# Reworking a nanobody against Cylas formicarius odorant binding protein 25

The target was odorant binding protein 25 from Cylas formicarius: MKILLAVAYLMASVYAETLTPEELSKFKKIREQCMQETAVDPALVKKMQQHQFDEKLKDFLFCTYTRLGYQNEAGEIQGENVKALIARKFNKELADQAEMLCFKMKNTPQDTALAVSKCLCEHAPKDANFDDLF

The starting nanobody, numbered sequentially along its chain: QVQLQESGGGLVQAGGSLRLSCAASGSVEDIHAYGWYRQAPGKQRELVAAIFGSGDAGYANSVKGRFTISRDNAANTVYLQMNSLKPEDTAVYYCNVKAHYSSSGVEFYWGQGTQVTVSS

Nothing was tested at the bench; all structures and binding effects are a model's predictions.

## 1. Y101R

The binder's Y101, in CDR3, had no steady contact with the target. With Y101R in place, predicted binding was about the same as for the starting design, which remained the incumbent. Arginine found no lasting partner either, probably leaving its charge with little to do.

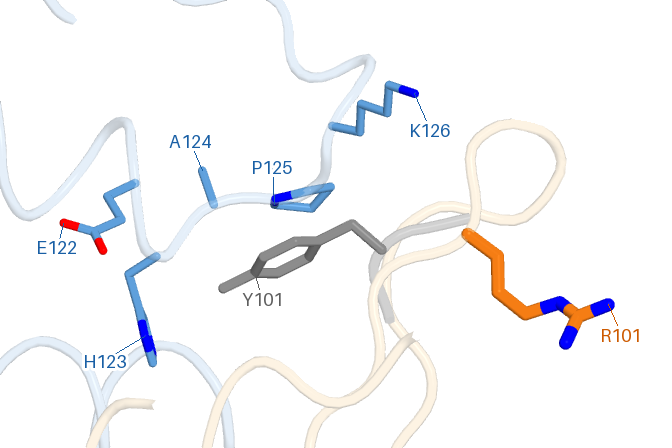
Y101R near target residues E122 to K126, with the old side chain gray, the new one orange and the target's residues blue. In every panel, a dashed line is a polar contact in that particular model; the text goes by what most predictions agree on, which may be fewer bonds.

## 2. S102A

S102 in CDR3 grazed the target's K126 and D127. S102A made the binder less sticky in the prediction and was dropped. No reliable pose emerged, so the cause was unclear, though the hydroxyl may have supported the loop.

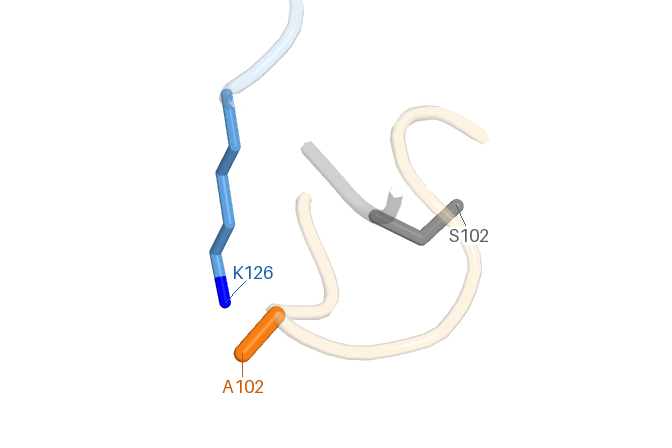
S102A laid onto the earlier pose, near target K126.

## 3. F52Y

F52 in CDR2 rested against the target's L101, C119 and H123. When F52Y was introduced, the modelled complex was much weaker, and phenylalanine stayed. The binder could not be placed confidently. Perhaps this largely nonpolar patch had no room or partner for a hydroxyl.

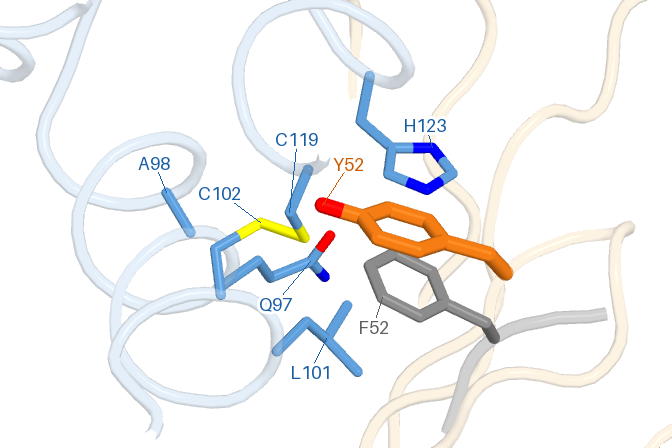
F52Y among target residues including L101, C119 and H123.

## 4. F108Y

F108 in CDR3 lay against the target's helical residues E93 and L94. F108Y shifted predicted binding very unfavorably and was discarded. Without a dependable pose, I can only suggest that the added hydroxyl disturbed a close fit.

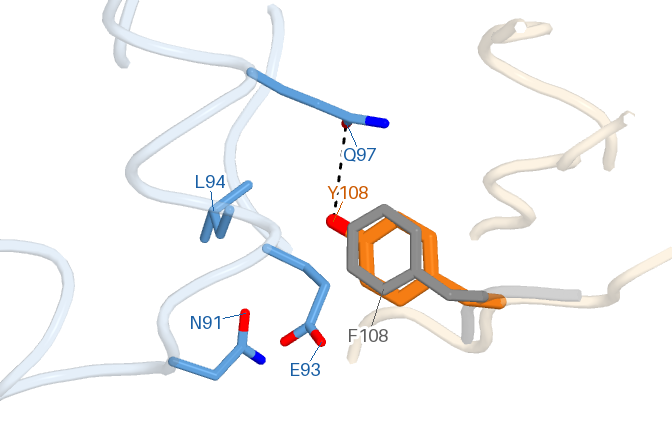
F108Y beside target N91, E93, L94 and Q97.

## 5. F108L

The same ring, covering target E93 and L94, was next replaced with leucine. Introducing F108L greatly decreased predicted affinity, so the incumbent stood. The pose was again uncertain, but being hydrophobic was apparently not enough, and the flat ring's shape probably mattered.

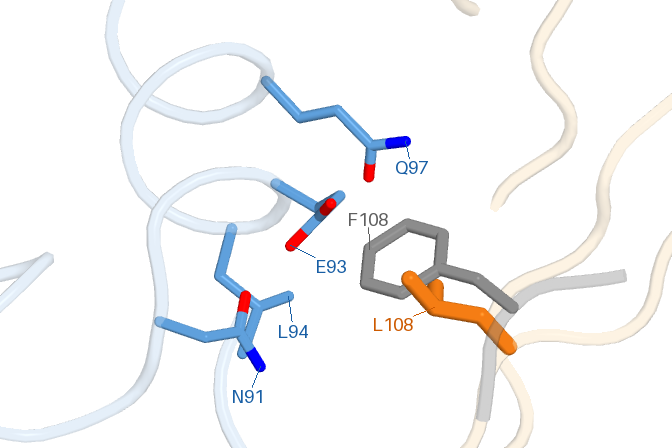
F108L beside target N91, E93, L94 and Q97.

## 6. S104P

S104 in CDR3 made no persistent target contact. What S104P did, basically, was boost predicted binding, and this design became the incumbent. Proline only brushed target D127, but binder H32 gained packing against target H123, and binder K98 a hydrogen bond to the target's A124 backbone. Proline restricts backbone motion, so it may have helped position the loop.

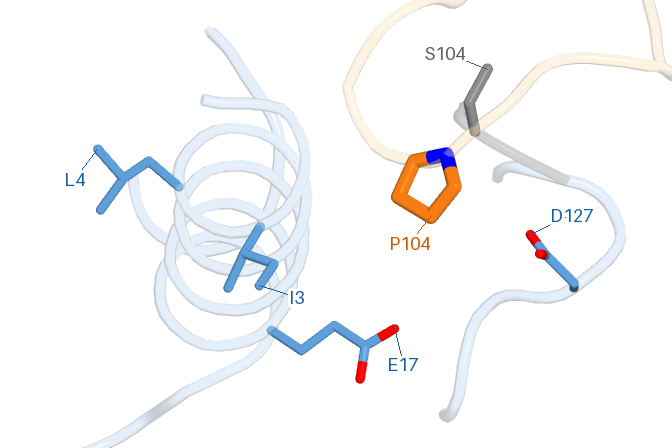
S104P with target I3, L4, E17 and D127.

## 7. K98Y

K98 in CDR3 touched target L94 and H123 and hydrogen-bonded to the backbone of H123 and A124. With K98Y in place, computed binding roughly matched the incumbent's, and lysine was retained. Tyrosine kept all but the A124 bond, while binder Y101 lost contact with target K126. A positive charge seemed dispensable in this pose.

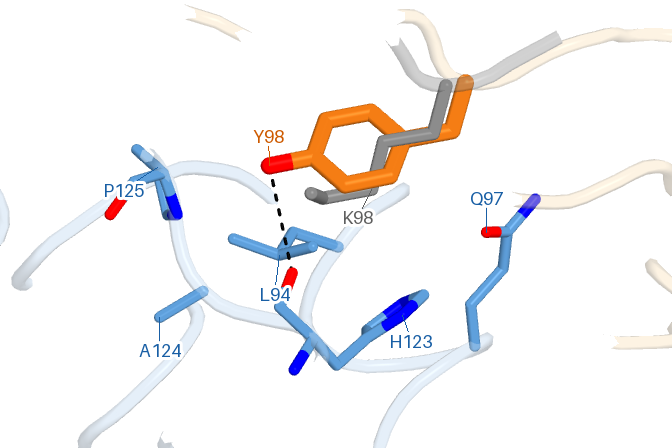
K98Y near target L94, H123 and A124.

## 8. F108Y

F108Y was tried again on the S104P incumbent, where F108 contacted target E93, L94 and Q97. The replacement left the binder far less sticky in the model and was rejected. Tyrosine hydrogen-bonded to Q97 but left L94, and binder Y37 lost its own bond to Q97. Binder H32 and F52 also shed contacts, while H100 and V106 gained some. The new bond apparently could not repay the disrupted packing.

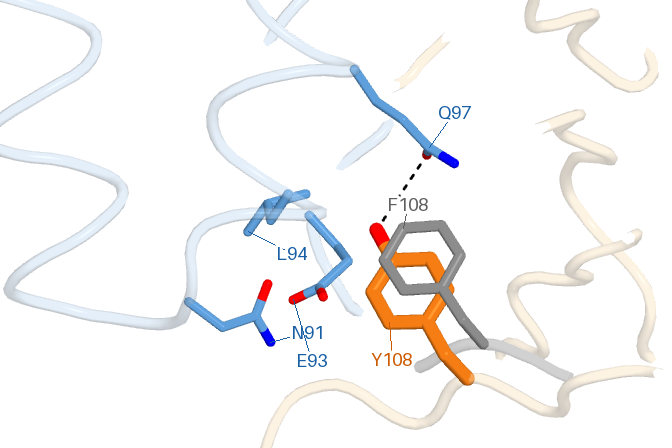
F108Y with target N91, E93, L94 and Q97.

## 9. A50T

A50 in CDR2 sat against the target's L101. When A50T was introduced, the predicted complex was far weaker, so alanine stayed. No trustworthy pose was found; a branched, more polar side chain may have crowded the leucine.

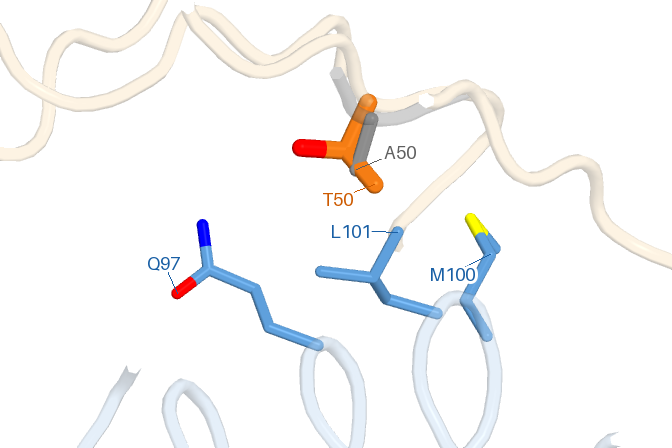
A50T near target Q97, M100 and L101.

## 10. H32N

H32 in CDR1 leaned on target E122 and H123 and hydrogen-bonded to the E122 backbone. H32N shifted predicted binding favorably and joined S104P in the incumbent. Asparagine kept the bond without the packing, and binder Y101 lost contact with target K126. A compact amide may have fitted more comfortably, but the contacts alone did not explain the gain.

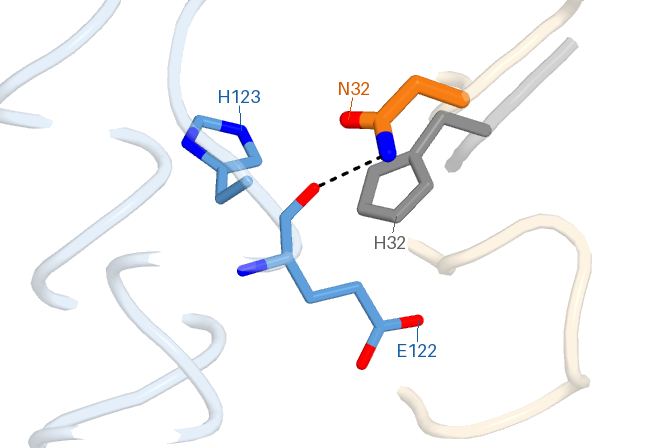
H32N beside target E122 and H123.

## 11. N96D

N96 in CDR3 hydrogen-bonded to the target's Q97. Introducing N96D decreased computed affinity, and it was not kept. Aspartate preserved the bond, and binder N32 even gained one to target H123. A plausible cost was placing a negative charge near the target's acidic E93 and D96.

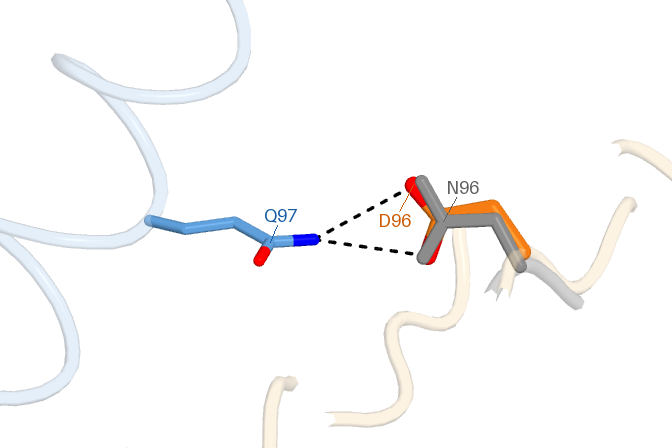
N96D beside target Q97.

## 12. I51N

I51 in CDR2 only skimmed the target's L101. I51N boosted predicted binding and was carried forward with S104P and H32N. Asparagine hardly touched L101 either, but the binder repositioned. Its A50 gained packing on target Q97, and its F52 on L94 and Q97. F52 left target C119, and binder N32 and Y37 lost their bonds to target E122 and Q97, respectively. The benefit was probably indirect, through reseating CDR2 on the helix.

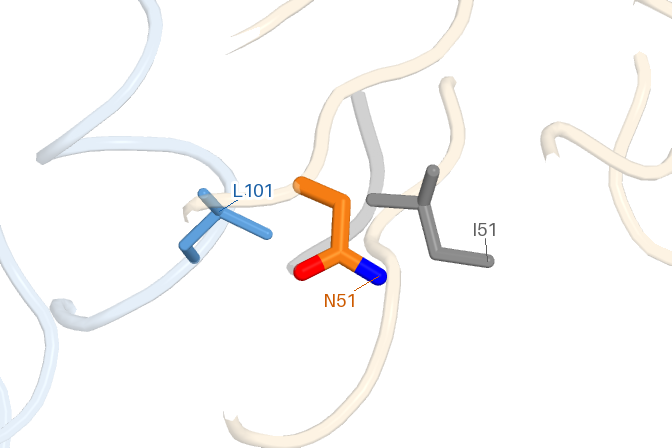
I51N near target L101.

## 13. F108L

F108L was revisited in the new pose, where F108 still covered target E93, L94 and Q97. With leucine in place, predicted binding was much weaker than for the incumbent, which stood. Leucine reached only E93. The binder shifted, regaining hydrogen bonds through Y37 and K98 but losing the packing A50 and F52 had just acquired. The ring seemed to help anchor the whole arrangement.

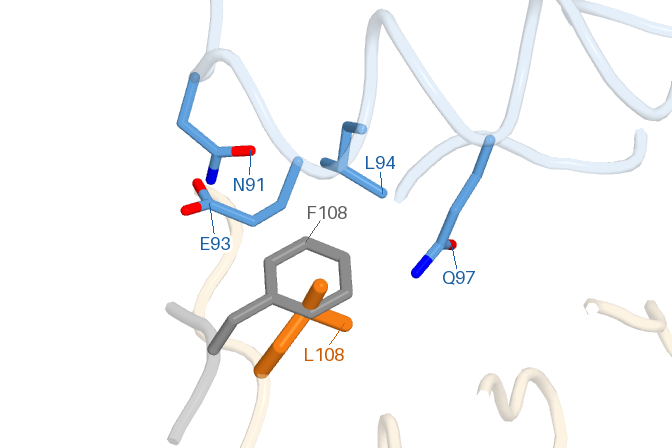
F108L with target N91, E93, L94 and Q97.

## 14. Y34S

Y34 in CDR1 made only glancing contact with target Q97. Y34S rendered the modelled binder much less sticky and was discarded. Serine still grazed Q97, but the pose moved: binder F52 lost target L94, A98 and A124, though binder Y37 and V106 each gained a contact. The tyrosine may have buttressed the binding surface.

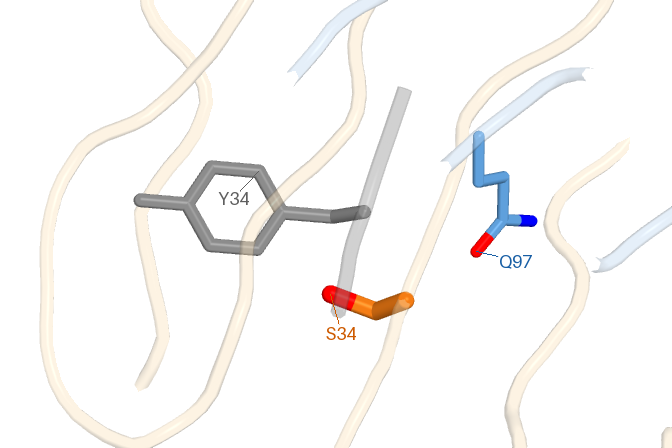
Y34S near target Q97.

## 15. G58D

G58 in CDR2 lightly touched target M100 and L101. When G58D was introduced, the computed complex was far weaker, and glycine remained. The pose was unreliable. Aspartate may have pressed a charge against those greasy residues or strained a backbone that needed glycine.

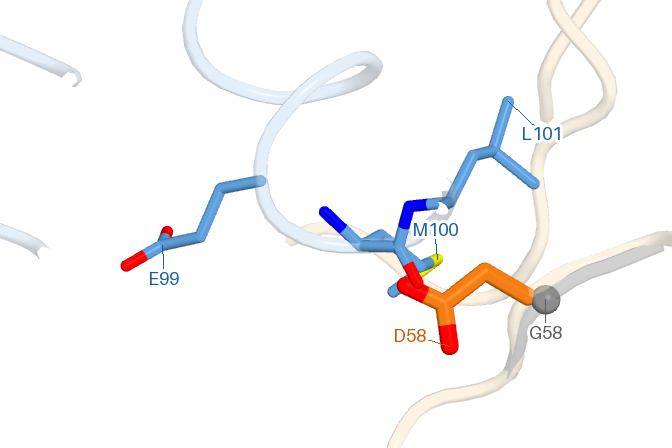
G58D laid onto the earlier pose, near target E99, M100 and L101.

## 16. V106L

V106 in CDR3 nestled against target F90, L94, D127 and A128, its backbone hydrogen-bonded to N91. V106L left predicted binding about where it was and was not adopted. Leucine kept everything except L94, while binder F108 picked up target N91, so the changes may have cancelled out.

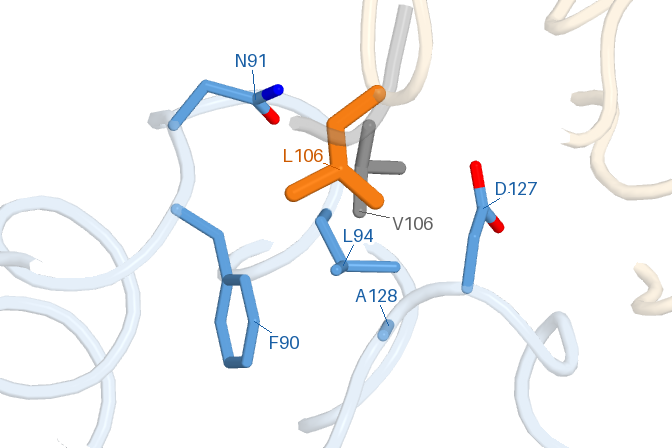
V106L among target F90, N91, L94, D127 and A128.

## 17. K98R

By now, binder K98 lay against target P125 and formed a salt bridge with D127. Introducing K98R lowered predicted affinity, so lysine stayed. Arginine kept both interactions, but binder V106 lost target A128. Since tyrosine had been tolerated in the earlier pose, any penalty for bulk was probably specific to this arrangement.

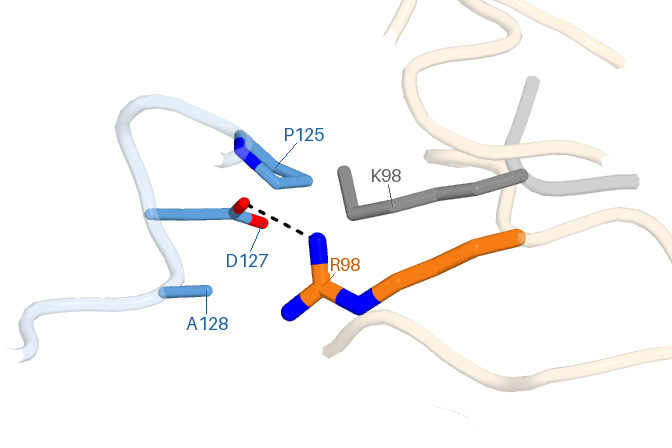
K98R near target P125, D127 and A128.

## 18. A33L

A33 in CDR1 rested on the target's P125. A33L sharply reduced predicted binding and was rejected. Leucine still touched P125, and binder G105 gained a backbone bond to target D127. However, binder F52 lost target L94 and Q97, and binder W110 lost its bond to E93. The larger side chain may have wedged the surfaces apart.

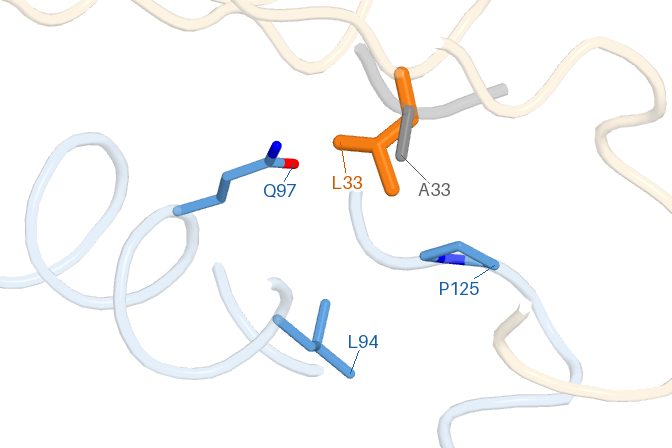
A33L near target L94, Q97 and P125.

## What this target wants

The best design combined H32N, I51N and S104P, with a confidently modelled interface and far better predicted binding than the start: QVQLQESGGGLVQAGGSLRLSCAASGSVEDINAYGWYRQAPGKQRELVAANFGSGDAGYANSVKGRFTISRDNAANTVYLQMNSLKPEDTAVYYCNVKAHYSSPGVEFYWGQGTQVTVSS

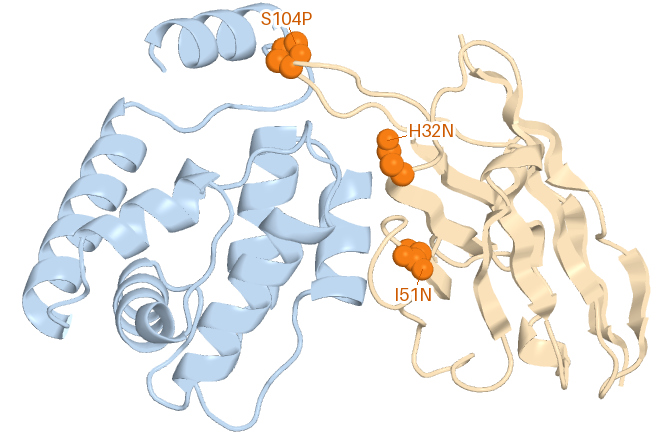
The final complex, with the target pale blue, the binder pale orange and the changed side chains as orange spheres.

The predictions favored two phenylalanines on the binder: F52 spanning target L94, Q97, A98, L101 and H123 to P125, and F108 covering E93, L94 and Q97. Nonpolar binder residues extended that surface, with L47 on target D96, Q97 and M100, and valine or leucine at 106 against target F90.

For polar contacts, they favored neutral N96 facing target Q97 and lysine at 98 facing D127. Binder S54 and W110 also hydrogen-bonded to target H123 and E93, respectively, but were never varied. The gains came from binder N32, N51 and P104, which appeared to tune the fit while touching little themselves.

The predictions argued against tyrosine at binder position 52, tyrosine or leucine at 108, and enlarging A33, A50 or G58. Trimming Y34 or S102 was also unfavorable, despite their slight contacts. Above all, they favored preserving the packing on the target's helix, since extra hydrogen bonds did not rescue designs that disturbed it.